Tuning a minibinder against an Xre family antitoxin

The target is the Xre family antitoxin component of a toxin-antitoxin system, or possibly one domain of it.

Target sequence: MKTAFEEYNRIVSSIPDNIRREVDIEMAVSNRIYDLMTQKGLSKAEFARSIGKRPCEITKWLSGQHNFTLSTLAMLSSFFGQPIIIVG

Starting binder: DEKKLISLIKAILPFVKEFAPDEFPEYFKKLKKIIKALKSAKDPKAKALAEHELAKLQLFVKNRVEYKMKKEQ

Computed backbone of the complex, before any changes:
């Protein structure tokens, strides 16, 4: 008898590849932003203030589930002085 | 398909409770919002959007549970 987790994995395996890639990208972008924030020694509140946002926005960005606009990614790249994503 | 959704929730809940208990309320809240959107969707576009969000949440939960399980070992 298959475990409940194995059944869950089988069901999820039918999810289209484009959605899987979207989730992977969103998680990677969130992780990158978290790493850069940490490297600058910023708390979530300090980060929010530095870019004129509310802490709830930062929480959303770091969730691994936010679909960022290119404009936001560009602003963050400028703020950190490092790219968030690299196309290529 | 509500039956597949309920089965999926039942399958993952023990693992979320065991490996990511502090995250369980937030995952459950997001799931409830998506289910409400699916049930209230009047047109194909709204339904497709809710289904898209459900698929993303399912993958996110799977990845998070697997990560937590690996860390616990």
């Amino acid at each position: 008898m298959k475990t409940a987790f194995e059944e869950y994995n089988r069901i999820v395996s039918s999810i289209p590849d484009n959605i899987r890639r979207e989730v992977d990208i969103e998680m990677a972008v969130s992780n990158r932003i978290y790493d850069l924030m940490t490297q600058k020694g910023l708390s979530k509140a300090e980060f929010a203030r530095s870019i004129g946002k509310r802490p709830c926005e930062i929480t959303k960005w770091l969730s691994g589930q936010h679909n960022f606009t290119l404009s936001t990614l560009a602003m963050l790249s400028s703020f950190f002085g490092q790219p968030i994503i690299i196309v290529g | 398909d509500e039956k597949k959704l309920i089965s999926l929730i039942k399958a993952i809940l023990p693992f979320v409770k065991e490996f990511a208990p502090d995250e369980f309320p937030e995952y459950f809240k997001k799931l409830k919002k998506i289910i409400k959107a699916l049930k209230s969707a009047k047109d194909p576009k709204a339904k497709a959007l809710a289904e898209h969000e459900l698929a993303k949440l399912q993958l996110f939960v799977k990845n998070r549970v697997e990560y937590k399980m690996k860390k616990e070992q």

All structures and binding outcomes here are computer predictions, not measurements.

The first variant is L59V, in the binder's third helix, where leucine lies against the target's V12, I15, I19, R20 and V23. Predicted affinity rises above that of the starting design, and this variant becomes the template. Valine keeps I15, R20 and V23, while the binder's Q58 gains contact with the target's I15, and its F60 with V23. A shorter hydrophobic side chain may let its neighbors settle closer.

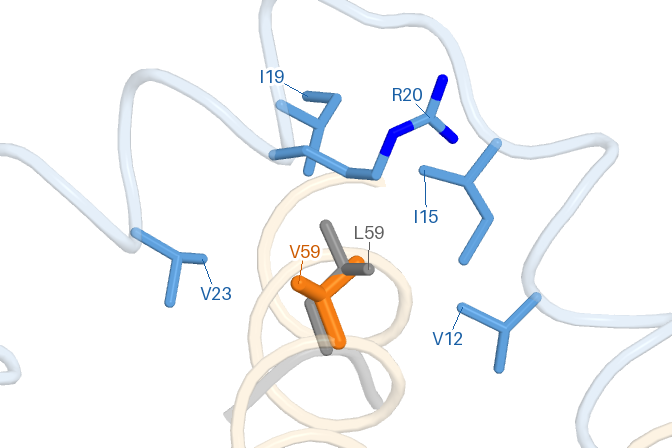
L59V with the target's V12, I15, I19, R20 and V23, showing the old side chain in gray, the new one in orange and target residues in blue. In every panel, a dashed line is a polar contact in that particular model; the text follows the consensus of the predictions, so the two can differ.

K56T, on the same helix, replaces a lysine that rests on the target's E22 and V23 and forms salt bridges with E22 and E26. The model says this greatly weakens the interface, so the lysine stays. No reliable binding pose emerges, probably because threonine has neither the reach nor the positive charge to engage those glutamates.

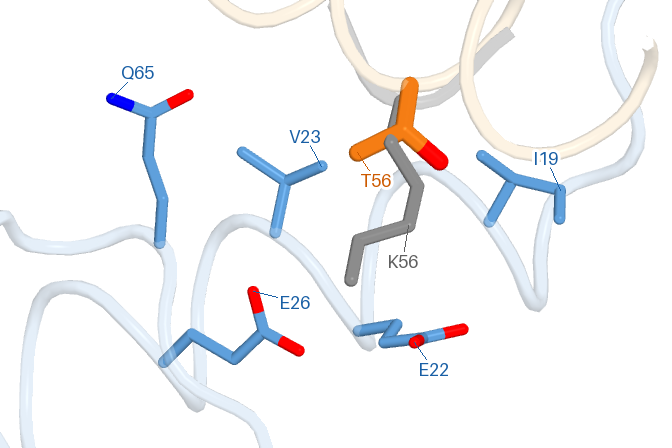
K56T laid onto the template's pose, near the target's E22, V23 and E26.

Next come F60E and V65S, both in helix 3. F60 covers the target's V23, M27, G64 and Q65, and V65 touches its F5. With these built in, the target is expected to find the binder a far looser partner, and both are dropped. The model cannot place the variant with confidence. Each substitution puts a polar group against hydrophobic surface, so either could be responsible.

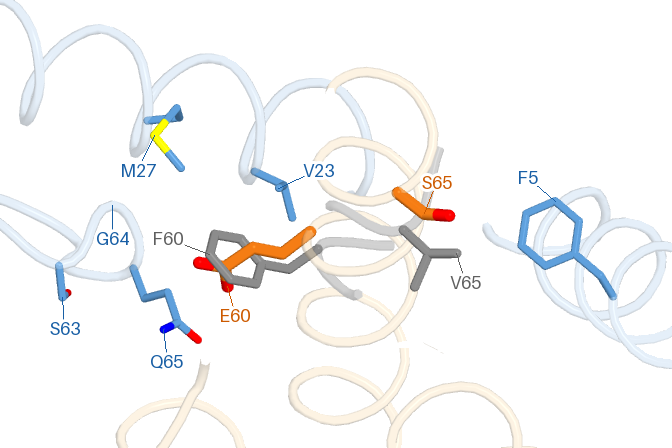
F60E and V65S laid onto the template's pose, near the target's F5, V23, M27 and Q65.

A11Y changes a helix 1 alanine that touches the target's A4. It comes with Q58V in helix 3, where glutamine contacts the target's I15 and hydrogen bonds to Y8 through its backbone. Computed affinity hardly moves, and the template is unchanged. The new tyrosine finds no lasting contact, while V58 keeps both partners and adds packing on Y8. The binder's E26 gains a hydrogen bond to the target's Q65 and its A55 loses I15, so gains and losses may cancel.

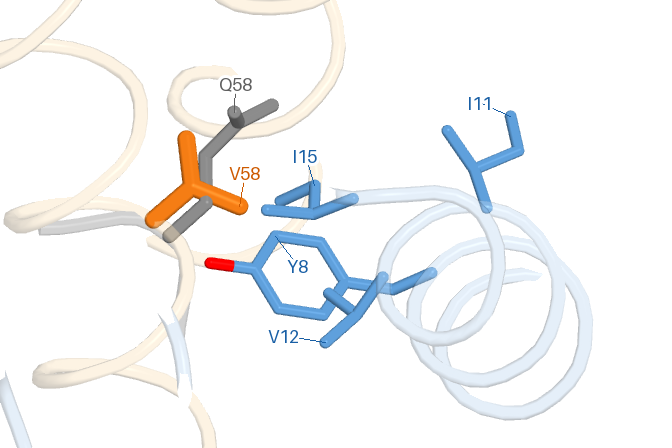
Q58V with the target's Y8, I11, V12 and I15.

A55T and V59K sit a turn apart in helix 3. The alanine nestles against the target's I15 and I19, and the valine against I15, R20 and V23. Per the model, the pair probably impairs recognition severely, and neither is kept. There is no dependable pose to inspect. Lysine would bring positive charge into a greasy patch beside the target's R20, and threonine may crowd the alanine's site, but their effects cannot be separated.

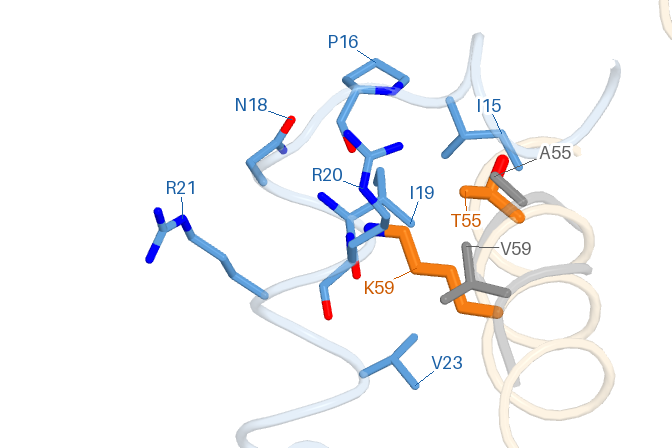
V59K and A55T laid onto the template's pose, near the target's I15, I19, R20 and V23.

F60T, by itself, removes the ring that spans the target's V23, M27, G64 and Q65. Predicted affinity falls below the template's, so phenylalanine remains. Threonine reaches only Q65, and the binder's K30 loses a hydrogen bond to that residue. New contacts from the binder's Q58 and V61 to the target's Y8 apparently cannot make up for the uncovered hydrophobic surface.

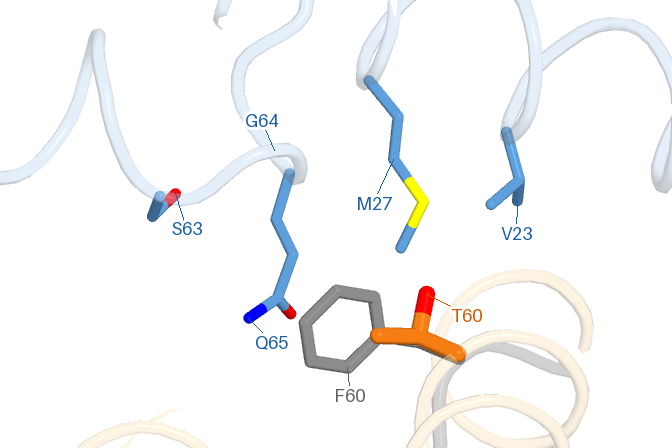
F60T with the target's V23, M27, G64 and Q65.

A11L returns to the helix 1 alanine whose only partner is the target's A4. The model says it strengthens the interface, and it joins the template. Leucine keeps A4 and extends to the target's E7 and Y8. It seems to fill space along the target's helix that alanine leaves empty and that the bulkier, stiffer tyrosine did not settle into.

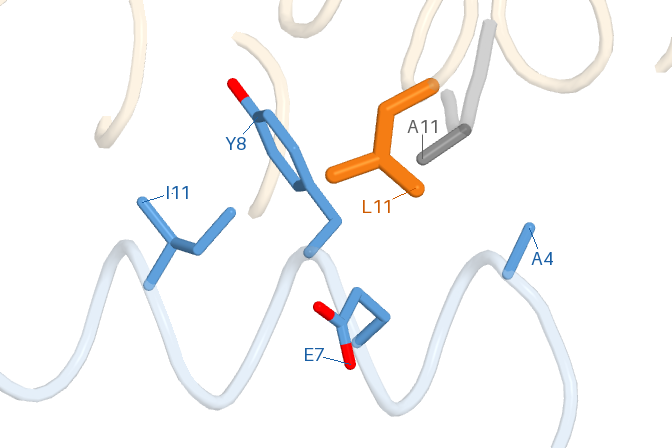
A11L with the target's A4, E7, Y8 and I11.

The next variant combines F28G and K30Q in helix 2 with K62N in helix 3. F28 has no lasting target contact, K30 leans on the target's Q65, and K62 lies along its Y8, N9 and V12. The target is predicted to find this a tighter partner, and all three are carried forward. Q30 hydrogen bonds to Q65, N62 keeps Y8 and V12, and G28 stays out of contact, while the binder's A55 slips off I15. Neutral amides may suit these uncharged partners, though no single substitution can take the credit.

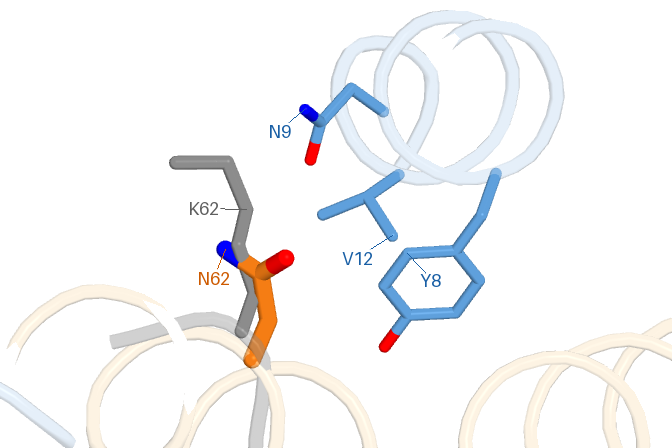
K62N with the target's Y8, N9 and V12.

E18L alters a helix 1 glutamate that grazes the target's M1, and F60W enlarges the ring over the target's V23, M27, G64 and Q65. Modelled affinity moves downward, and both are set aside. L18 makes no stable contact. Tryptophan holds M27 and Q65 and hydrogen bonds to the backbone of the target's S63, but gives up V23 and G64. The binder's N63 and R64 gain contacts while its Q58 loses Y8 and I15, suggesting that the larger ring shifts the helix, although E18L may also contribute.

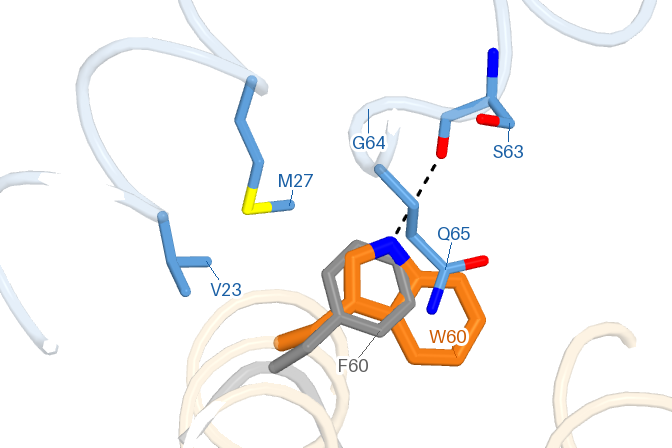
F60W with the target's V23, M27, S63, G64 and Q65.

I12A in helix 1 is tried with Q58L and M69L in helix 3. I12 touches the target's F5 and Y8, Q58 its Y8 and I15, and M69 its F5. Per the model, recognition is probably about the same, and the template stands. Both leucines preserve the old contacts, while A12 retains only Y8. That loss may be offset as the binder's F19 reaches the target's M1, and its N63 reaches D24 and M27.

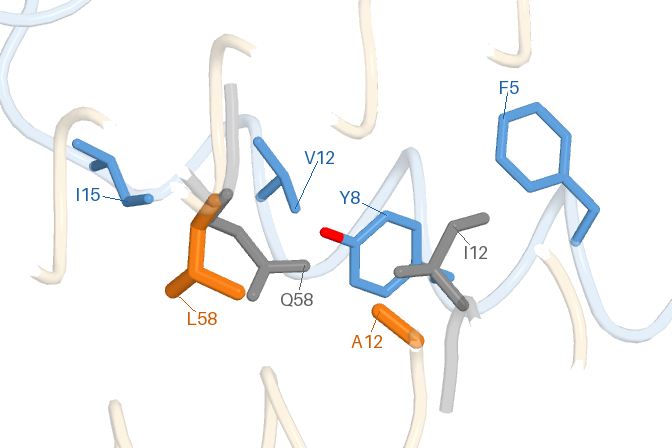
Q58L and I12A with the target's F5, Y8, V12 and I15.

F15V shrinks a helix 1 residue that sits on the target's M1, A4 and F5, and N63R lengthens a helix 3 residue that only brushes its V23 and D24. Predicted affinity stands above the template's, and both are adopted. Valine only skims the old partners, but arginine forms a salt bridge with the target's D24 and lies against M27, despite the like charge of R20 nearby. The binder's P14, V61 and R64 also gain contacts. The salt bridge is a plausible cause, though neither substitution is tested alone.

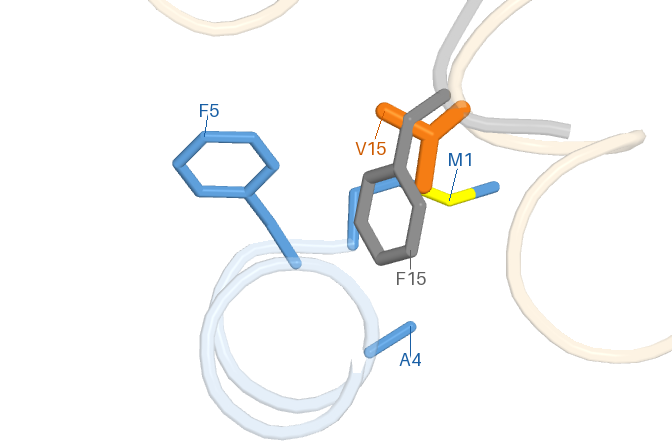
F15V with the target's M1, A4 and F5.

K56D puts an aspartate in place of the lysine that touches the target's V23 and pairs with its E22 and E26. The model says the interface weakens sharply, and the lysine is retained. As with threonine, no trustworthy pose is found. Both replacements give up length and positive charge, and aspartate would also be expected to repel the glutamates.

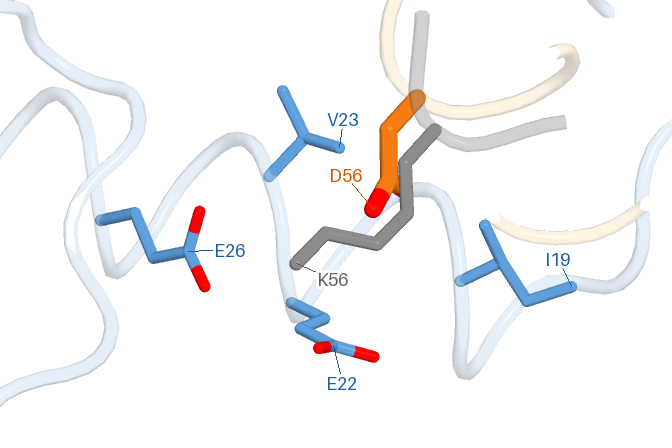
K56D laid onto the template's pose, near the target's E22, V23 and E26.

I6P and P14K both lie in helix 1, where I6 makes no regular target contact and P14 touches the target's M1. With the pair installed, the binder is expected to be a tighter partner, and this becomes the template. P6 stays off the interface, K14 meets the target's A4, and the binder's V15 and F19 gain contact with Y8 and F5, respectively. Proline disrupts helical hydrogen bonding, so having it nearer the start of the helix may let this stretch sit better against the target.

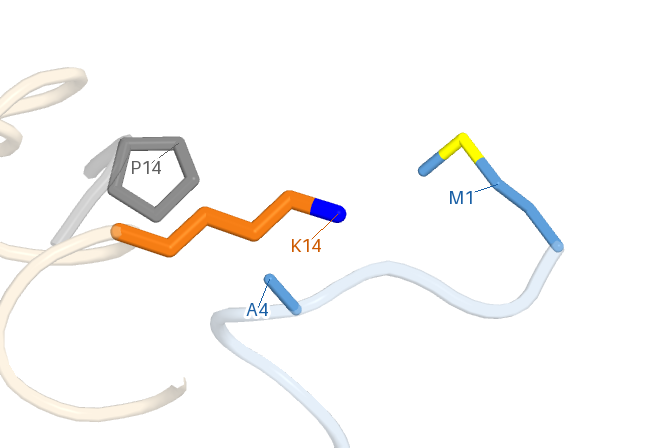
P14K with the target's M1 and A4.

F24V in helix 2 and L49A in helix 3 trim side chains that have no persistent contact with the target. Computed affinity stays roughly where it is, and neither is taken up. The smaller residues do not reach the target either, which probably explains the indifference.

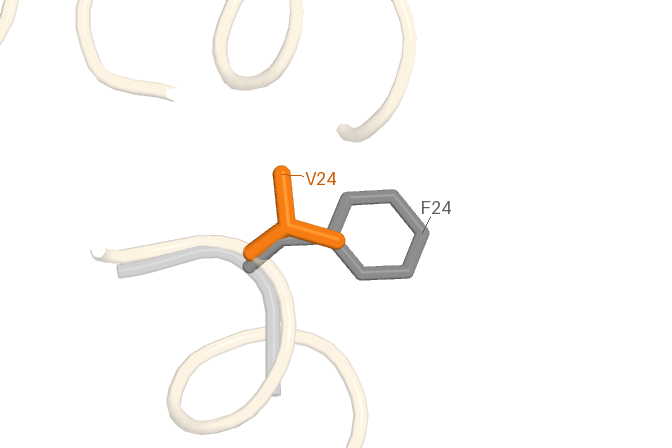
F24V, with no target residue close enough to draw.

L57E, Q58L and E66K all fall in helix 3. L57 lightly touches the target's Y8 and Q65, Q58 meets its Y8 and I15, and E66 rests on its F5. Per the model, the set probably impairs recognition, so it is discarded. L58 adds packing on Y8, and K66 keeps F5. E57 hydrogen bonds to the target's Q65, but the binder's Q30 loses its own bond there, and A55 loses I15. Competition for Q65 is one possible cause, and the charge reversal at 66 is another.

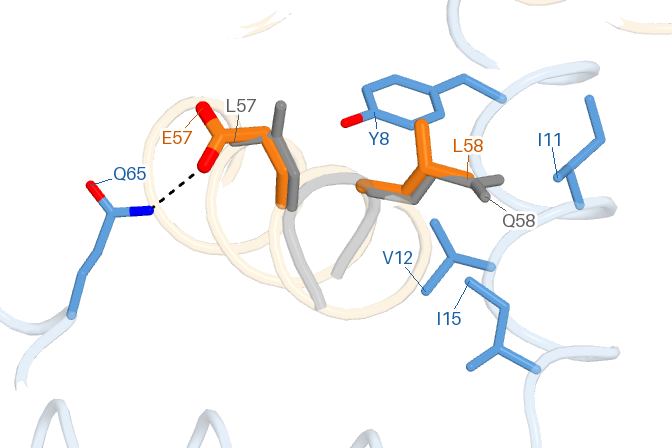
Q58L and L57E with the target's Y8, V12, I15 and Q65.

Q58L is then made alone, replacing the glutamine that touches the target's I15 and bonds to Y8 through its backbone. Predicted affinity is about level with the template's, and glutamine stays. Leucine keeps both interactions and adds packing on Y8. A backbone hydrogen bond needs no particular side chain, which may explain the tolerance. The preceding variant's drop therefore more likely involves L57E or E66K.

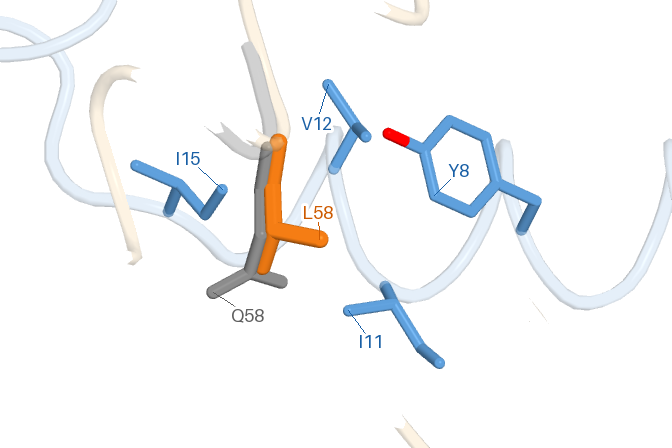
Q58L with the target's Y8, I11, V12 and I15.

The best design carries I6P, A11L, P14K, F15V, F28G, K30Q, L59V, K62N and N63R. It is predicted to bind far better than the starting design, with a confidently modelled interface.

Final binder: DEKKLPSLIKLILKVVKEFAPDEFPEYGKQLKKIIKALKSAKDPKAKALAEHELAKLQVFVNRRVEYKMKKEQ

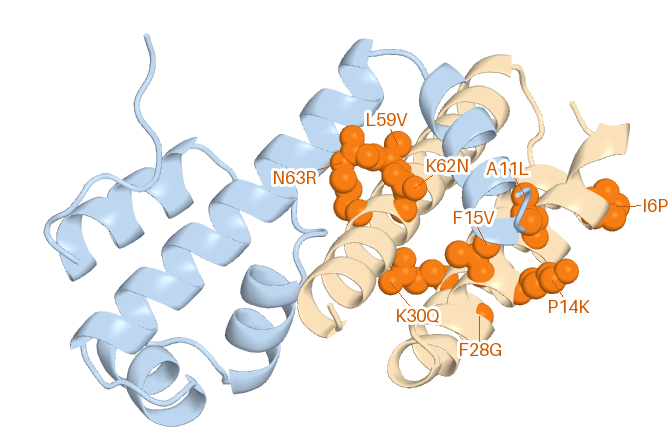
The final complex, with the target in pale blue, the binder in pale orange and side chains that differ from the start as orange spheres.

Against this target, the predictions favor a third helix that pairs snug hydrophobic packing with well-placed positive charge. The clearest preferences are lysine at binder position 56, facing the target's E22 and E26, and phenylalanine at 60, covering its V23, M27, G64 and Q65. Small nonpolar residues, alanine at 55 and valine at 59, suit the patch formed by the target's I15, I19 and V23. Arginine at 63 for the target's D24, glutamine at 30 for Q65 and asparagine at 62 beside Y8 and N9 also look useful, though each arrives with other substitutions.

Along the target's first helix, the predictions favor leucine at binder position 11 against A4, E7 and Y8, with nonpolar residues at 15, 19, 65 and 69 around F5. Position 58 appears to accept glutamine, leucine or valine. They argue against a short or acidic residue at 56 and against shrinking the ring at 60. With less certainty, because the substitutions come in groups, they also disfavor tryptophan or glutamate at 60, glutamate at 57, lysine at 66, and polar or charged residues at 55, 59 and 65.